The target was a Barstar (barnase inhibitor) domain-containing protein from Cytophagales.

Target sequence: MKNTHFLFINTNTDPADFFPGWRIARIDGKDSPSIKAFYNQLAEALDFPDYFGHNLDSLDEMLNDLQWIKEDKIVIFISNSADWLVREKTNERLPVLIDLLEATAEDWKWLDEDDDSDLKKKELRILFEDSPRIRKILEEQEIPFGIVD

Starting minibinder: SYEEELAEIEYRIDNLRKQLARLKAQIAKEEEERDEGAISDDEDGYRRAFAERQMRRLARALDKIEARLPAHVVLVERLKQELAELVEAFRAS

The predicted pose of the binder on its target:
């Protein structure tokens, strides 16, 4: 079984068909060419509280909380993934963001509600519209991914 | 099954090793930028806070792995030592 938090889906497929009951945070990669644009899009899609600081530390705080979201299962769907963060250099902020996303999803998987916190457990997944660029980035960071068919 | 549980544990340990290596590289890069005067005090503050949070995340994750699967204790202990050295170096900078 694949141990993956990152998934790819074909361009003509609606993620709602594969994630019934999930909160689907829809991010258009064309509206998120930089990390700052991504902060704005994600904050809107997941209803981040007003104190979100629009930086990686604040994003980490938000994604490790998620208690304002009623659904226990959350998928961040990035369409037009070839355009997502295209203005970021691949050896700077992009690998750090990807590590944050994977680390956060893994931390949720390993959360023991009785031992670790007052948090209600979440499941977090990152779904990309399939793209050679994003596949290569994940492969170079040695991050496994799955395919939604 | 035991094989599936072992595979998940090995994935987690390998993932934590990669995260630690990338965190070390990022901190070294940010030290170079600070030494060159290329970042503001505010940005430096955010970067340091993020790095400290990642170090605490790794420490907690390693403690949980060590507590649950003693057969992997040696590898987890090595990673905890490497992280402790990184924390010491970061605080000294």
């Amino acid at each position: 079984m694949k141990n993956t938090h990152f998934l790819f889906i074909n361009t003509n497929t609606d993620p709602a068909d594969f994630f019934p009951g999930w909160r689907i945070a829809r991010i258009d990669g064309k509206d998120s060419p930089s990390i700052k644009a991504f902060y704005n899009q994600l904050a809107e899609a997941l209803d981040f509280p007003d104190y979100f600081g629009h930086n990686l530390d604040s994003l980490d705080e938000m994604l490790n909380d998620l208690q304002w979201i009623k659904e226990d299962k959350i998928v961040i769907f990035i369409s037009n993934s070839a355009d997502w963060l295209v203005r970021e250099k691949t050896n700077e902020r992009l690998p750090v963001l990807i590590d944050l996303l994977e680390a956060t999803a893994e931390d949720w998987k390993w959360l023991d509600e009785d031992d670790d916190s007052d948090l209600k457990k979440k499941e977090l997944r990152i779904l990309f519209e399939d793209s050679p660029r994003i596949r290569k980035i994940l492969e170079e960071q040695e991050i496994p991914f799955g395919i939604v068919d | 099954s035991y094989e599936e549980e072992l595979a998940e544990i090995e994935y987690r340990i390998d993932n934590l090793r990669k995260q630690l290596a990338r965190l070390k590289a990022q901190i070294a890069k940010e030290e170079e930028e600070r030494d060159e005067g290329a970042i503001s005090d505010d940005e430096d503050g955010y970067r340091r806070a993020f790095a400290e949070r990642q170090m605490r995340r790794l420490a907690r994750a390693l403690d949980k792995i060590e507590a649950r699967l003693p057969a992997h204790v040696v590898l987890v202990e090595r990673l905890k030592q490497e992280l402790a050295e990184l924390v010491e170096a970061f605080r000294a900078s």

All structures were predicted, and the binding outcomes were computed from them rather than measured.

## Q19R+E30D

When Q19R+E30D went into the starting binder, predicted affinity rose. On binder helix 1, Arg19 kept the glutamine's packing against target Ala103 and added a salt bridge to target Asp107. Binder Asp30 only grazed target Arg93, where the glutamate had no steady partner. The salt bridge seemed the likelier cause, though neither substitution was tested alone. This mutant became the template, the design on which further substitutions were made.

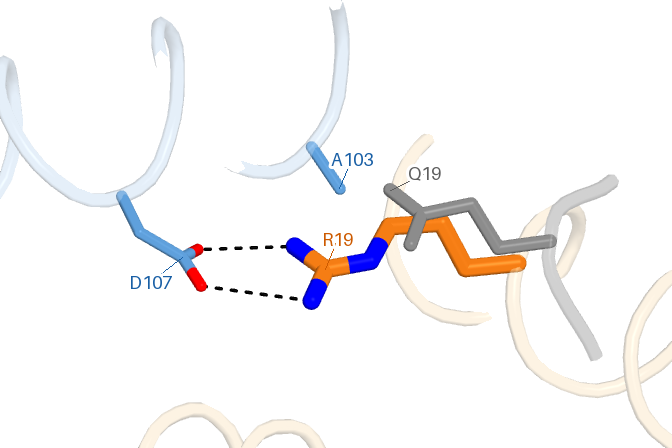
Q19R beside target Ala103 and Asp107, with the old side chain gray, the new one orange and target residues blue. Throughout, dashed lines are the polar contacts of just the one model drawn; only those that persist from model to model count as bonds in the text.

## Y11Q+F50I+R57A

Swapping in Y11Q+F50I+R57A left a far weaker predicted binder, with no reliable placement on the target. In the template, Tyr11 touched target Asn3, and Phe50 on helix 2 covered a patch including target Leu56, Val96 and Leu100. Binder Arg57 formed salt bridges to target Asp60 and Asp107 and hydrogen bonds to Asn64, Thr104 and the Ala103 backbone, a network that alanine could not supply.

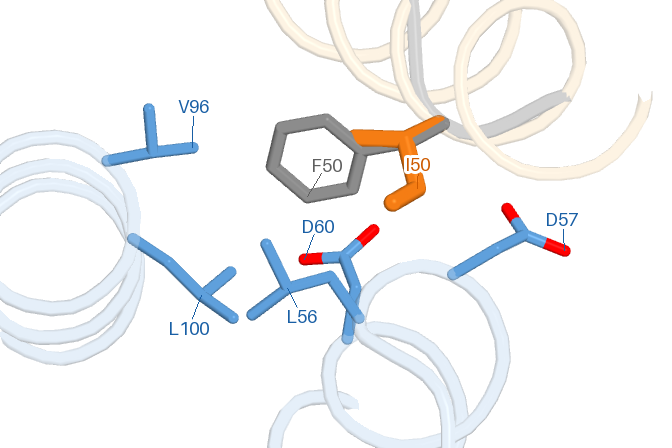
F50I laid onto the template's pose, with target Leu56, Asp57, Asp60, Val96 and Leu100.

## E8H

Checked in silico, E8H looked like a downgrade. On binder helix 1, His8 still lay against target Trp110 but lacked the glutamate's salt bridge to target Lys109, so the negative charge probably mattered. Binder Tyr11 also lost touch with target Asn3.

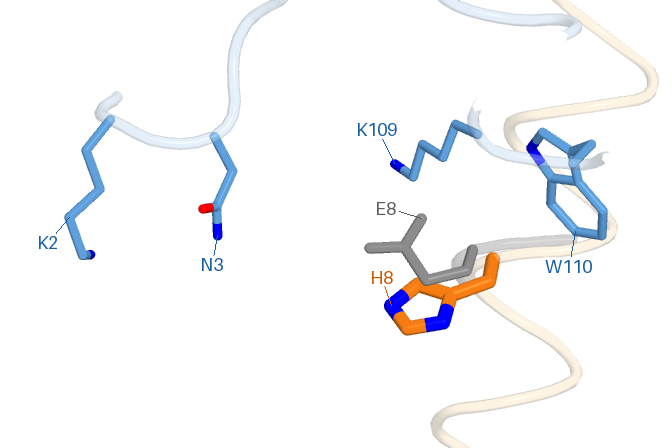
E8H with target Lys2, Asn3, Lys109 and Trp110.

## R19M+F50H

The mutant bearing R19M+F50H was predicted to stick far worse than the template, and its pose was uncertain. Methionine could not reproduce binder Arg19's salt bridge to target Asp107, and histidine offered a smaller, more polar ring to the hydrophobic patch under binder Phe50. Either could have been responsible.

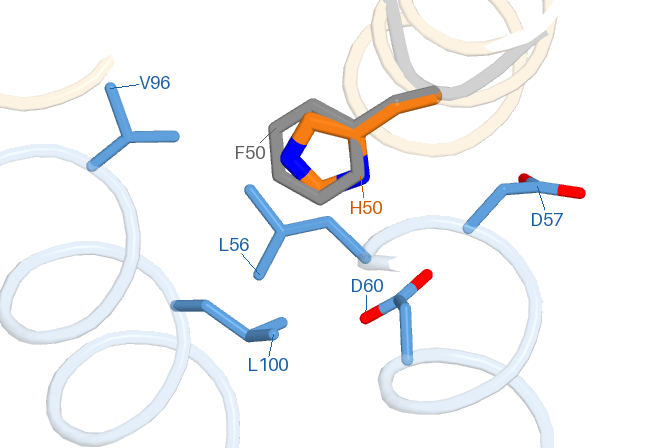
F50H overlaid on the template's pose, with target Leu56, Asp57, Asp60, Val96 and Leu100.

## Q54T

Once Q54T was introduced, modelled binding weakened. Gln54 on binder helix 2 had hydrogen-bonded to target Asp60, whereas threonine, probably too short to reach, made no lasting contact. Binder Gln26 and Lys29 also let go of target Val96 and Asn91, respectively.

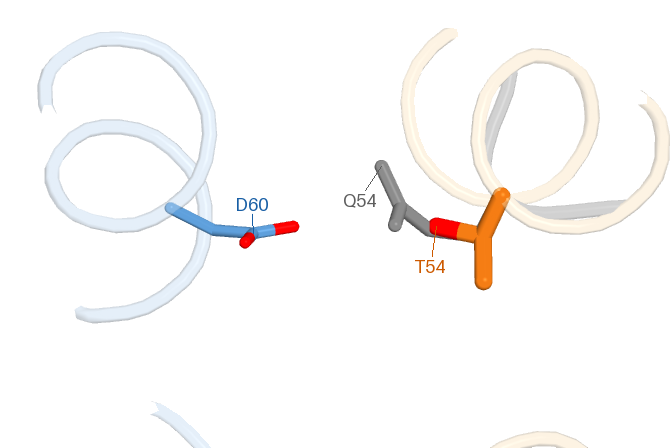
Q54T near target Asp60, with the old binder laid onto the new pose.

## Q26R+Y46E

Q26R+Y46E registered as a predicted improvement on the template. On binder helix 1, Arg26 rested on target Val96 as the glutamine had. On helix 2, Glu46 gave up most of the tyrosine's contact with target Asn55. Elsewhere, binder Glu8 gained packing against target Lys2. These contacts did not clearly explain the gain. Both substitutions were carried forward.

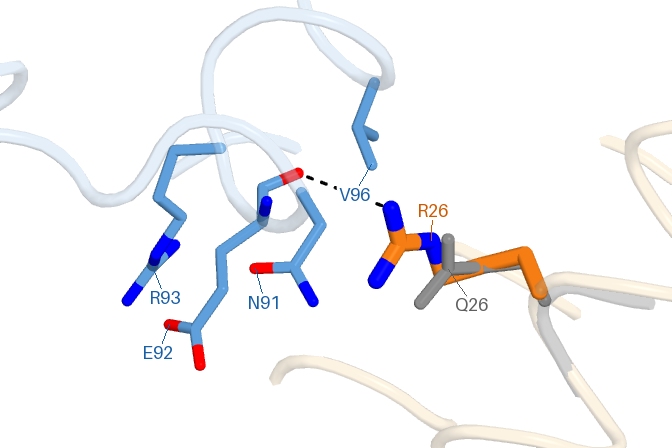
Q26R with target Asn91, Glu92, Arg93 and Val96.

## E66P

When E66P was put into the binder, predicted affinity rose sharply. In the loop after binder helix 2, Glu66 had made no steady target contact. Proline packed against target Trp110, taking over from binder Ile65. Its nonpolar ring plausibly suited the indole, and it may also have stiffened the loop. This mutant became the template.

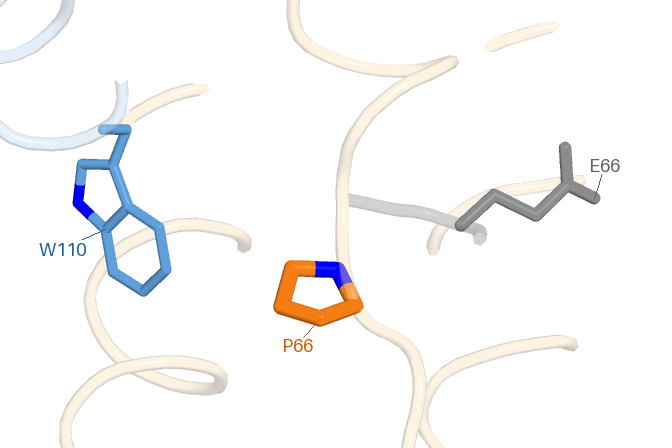
E66P beside target Trp110, with the old binder laid onto the new pose.

## N15R+E31P+F50H

Swapping in N15R+E31P+F50H gave a much weaker binder in the model. The pose shifted, and of binder Phe50's packing partners, histidine kept only target Leu56. Binder position 31 stayed off the target, but proline may have disturbed helix 1. Binder Arg15 traded a hydrogen bond with target Glu102 for a salt bridge and reached the target's Glu142 backbone, without rescuing the mutant.

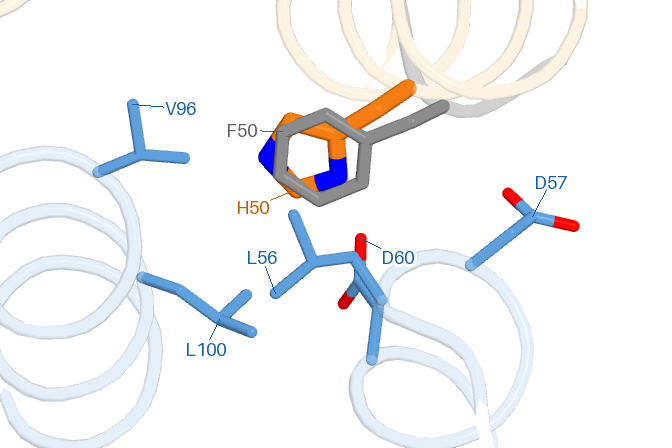
F50H with target Leu56, Asp57, Asp60, Val96 and Leu100.

## Q54Y+A61K

In silico, Q54Y+A61K looked like a severe downgrade, and no dependable complex emerged. On binder helix 2, a bulky ring replaced the glutamine bonded to target Asp60, and a long lysine replaced an alanine that had just brushed target Asp107. Crowding may have outweighed any charge attraction.

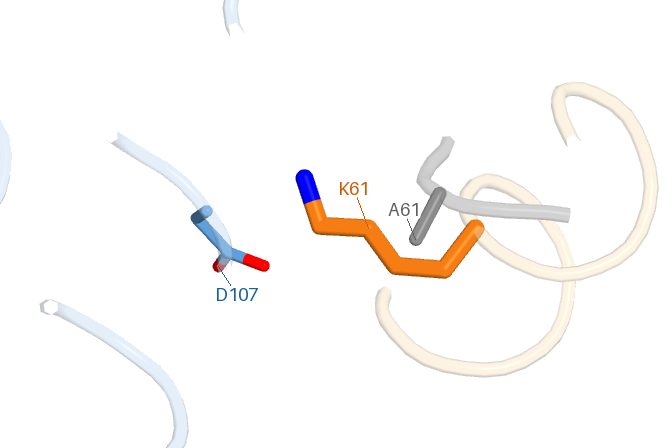
A61K with target Asp107.

## R26Q+P66L

The binder bearing R26Q+P66L was expected to hold the target far less well than the template. Binder Leu66 lost the proline's packing on target Trp110, while Gln26 sat against target Val96, which the arginine only skimmed in this template. Together with the E66P result, this suggested that the loop needed proline's shape more than hydrophobicity alone.

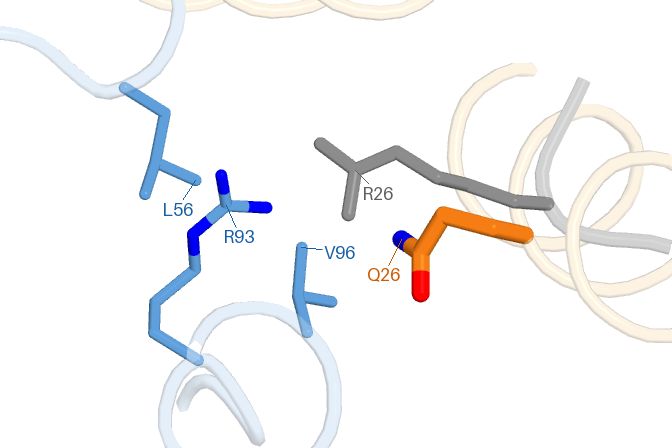
R26Q with target Leu56, Arg93 and Val96.

## Y11Q+R12M

With Y11Q+R12M introduced, computed binding weakened greatly, and the binder could not be placed with confidence. On helix 1 of the template, Tyr11 had met target Asn3, while Arg12 lay against target Glu106 and Trp110 and paired with Asp107. Methionine might have mimicked the arginine's packing, but it lacked the charge.

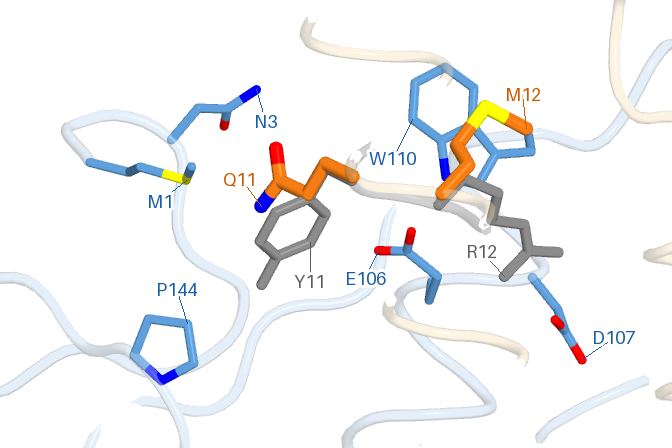
Y11Q+R12M with target residues including Asn3, Glu106, Asp107 and Trp110.

## R22L+R57M

R22L+R57M came out as a large predicted regression from the template. On binder helix 1, Leu22 exchanged the arginine's salt bridge to target Asp99 for packing on target Leu100. Binder Met57 kept none of the polar network around target Asp60 and Asp107, and the pose moved. Nonpolar side chains appeared to suit this acidic surface poorly.

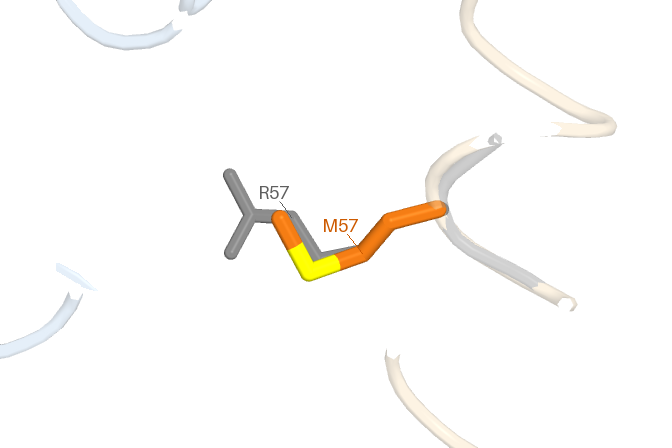
R57M with the old binder laid onto the new pose and no target residue close enough to draw.

## R12G+N15R

When R12G+N15R went in, predicted affinity fell. Binder Gly12 lost the salt bridge to target Asp107 and the packing on target Trp110, although binder Ile9 and Ile65 now touched that tryptophan. Binder Arg15 again engaged target Glu102 and the Glu142 backbone, apparently too little to compensate.

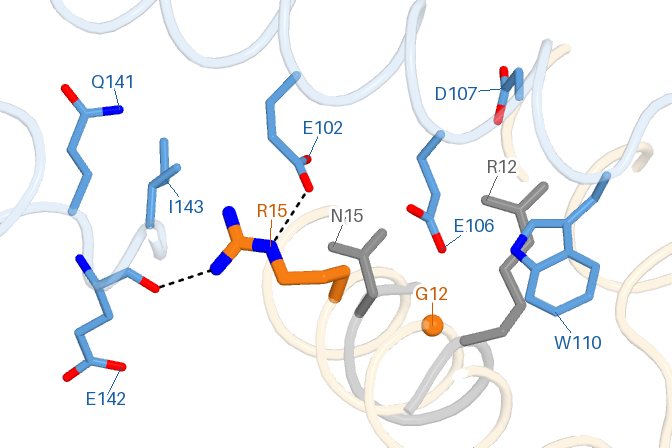
R12G+N15R with target residues including Glu102, Glu106, Asp107, Trp110 and Glu142.

## E8Q+R19M+K64M

Swapping in E8Q+R19M+K64M left a far weaker predicted binder with no trustworthy pose. Each substitution removed a charge used in a salt bridge: binder Glu8 had paired with target Lys109, Arg19 with target Asp107, and Lys64 with target Asp115. Their separate costs could not be told apart.

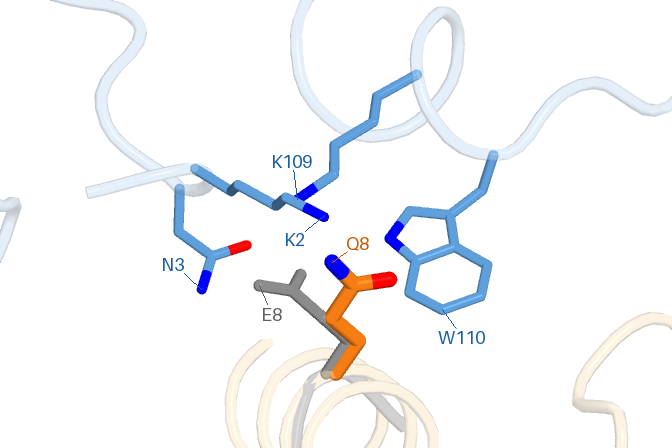
E8Q laid onto the template's pose, with target Lys2, Asn3, Lys109 and Trp110.

## Y11F+R22K+A49V

Checked computationally, Y11F+R22K+A49V looked like an upgrade. Binder Phe11 kept the contact with target Asn3 without a hydroxyl. Binder Lys22 preserved the salt bridge to target Asp99 and hydrogen-bonded to the backbone of target Gln141. On helix 2, the larger Val49 packed against target Asp57, which alanine had scarcely reached. Salt bridges from binder Lys18 to target Glu142 and from binder Arg53 to target Asp60 were lost. No single substitution could be credited, and all three joined the template.

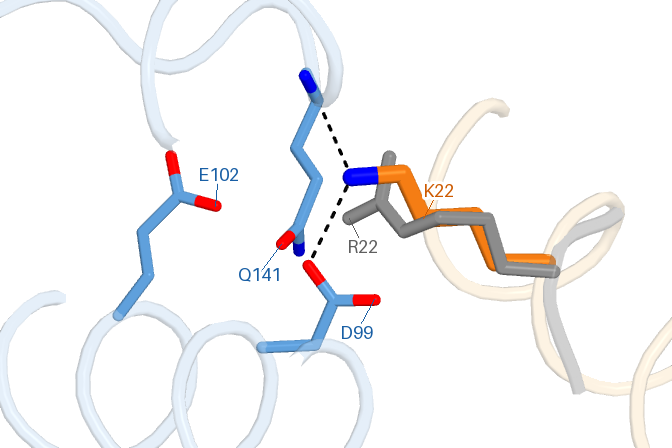
R22K with target Asp99, Glu102 and Gln141.

## K22R+V49A+K80R

The mutant bearing K22R+V49A+K80R was modelled as sticking far worse than the template. Binder Arg22 made the same contacts as lysine, position 80 on helix 3 stayed off the target, and the salt bridges just lost returned. Binder Ala49 gave up most of the packing on target Asp57, and binder Glu33 came near the like-charged target Glu92. Both may have hurt, but the contacts hardly explained so large a drop.

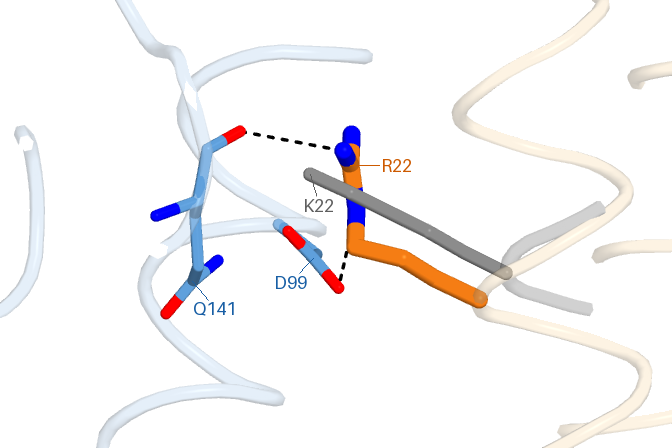
K22R with target Asp99 and Gln141.

## F11Y+R53V+R57Q

After F11Y+R53V+R57Q was introduced, predicted binding weakened sharply. Binder Val53 kept its packing but lost the salt bridge to target Asp57, and binder Gln57 managed only a hydrogen bond to target Asp60. The pose shifted, with binder Tyr11 leaving target Asn3 and binder Arg12 parting from target Asp107. Reduced positive charge on helix 2 was a plausible cause.

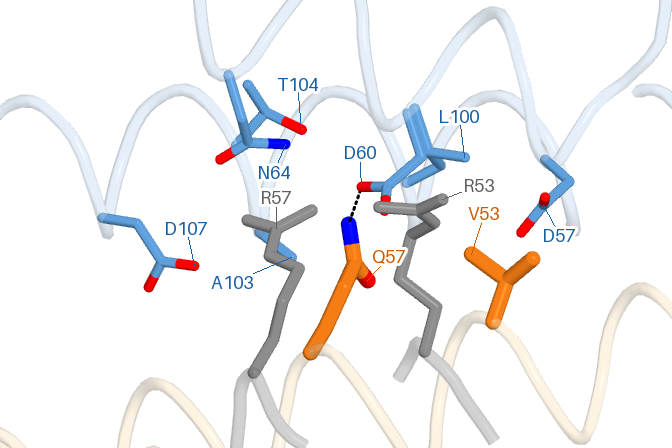
R53V+R57Q with target residues including Asp57, Asp60, Asn64, Thr104 and Asp107.

## What the predictions favored

The best design was the Y11F+R22K+A49V mutant, which also carried Q19R+E30D, Q26R+Y46E and E66P. It was predicted to bind far better than the start, with a confidently modelled interface.

Final sequence: SYEEELAEIEFRIDNLRKRLAKLKARIAKDEEERDEGAISDDEDGERRVFAERQMRRLARALDKIPARLPAHVVLVERLKQELAELVEAFRAS

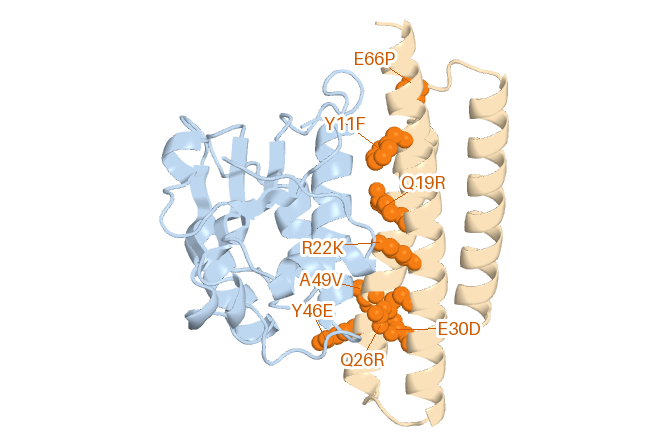
The final complex, with the target pale blue, the binder pale orange and side chains that differ from the start as orange spheres.

The predictions favored positive side chains facing the target's acidic surface. Binder Arg57 spanned target Asp60 and Asp107, Arg12 and Arg19 also paired with target Asp107, Arg53 with target Asp57, and Lys22 with target Asp99. Beside them, binder Phe50 covered target Leu56, Val96 and Leu100, and binder Val49 packed against target Asp57. These positions were changed only in combinations, so their individual worth remained an inference.

Single substitutions gave firmer evidence, favoring proline at binder position 66 against target Trp110, glutamine at 54 to reach target Asp60, and glutamate at 8 near target Lys109 and Trp110, although the final model lacked the Lys109 salt bridge. The predictions disfavored mutants that neutralized the interface arginines, put a smaller or more polar side chain at binder position 50, shortened or enlarged binder Gln54, or gave up the loop proline.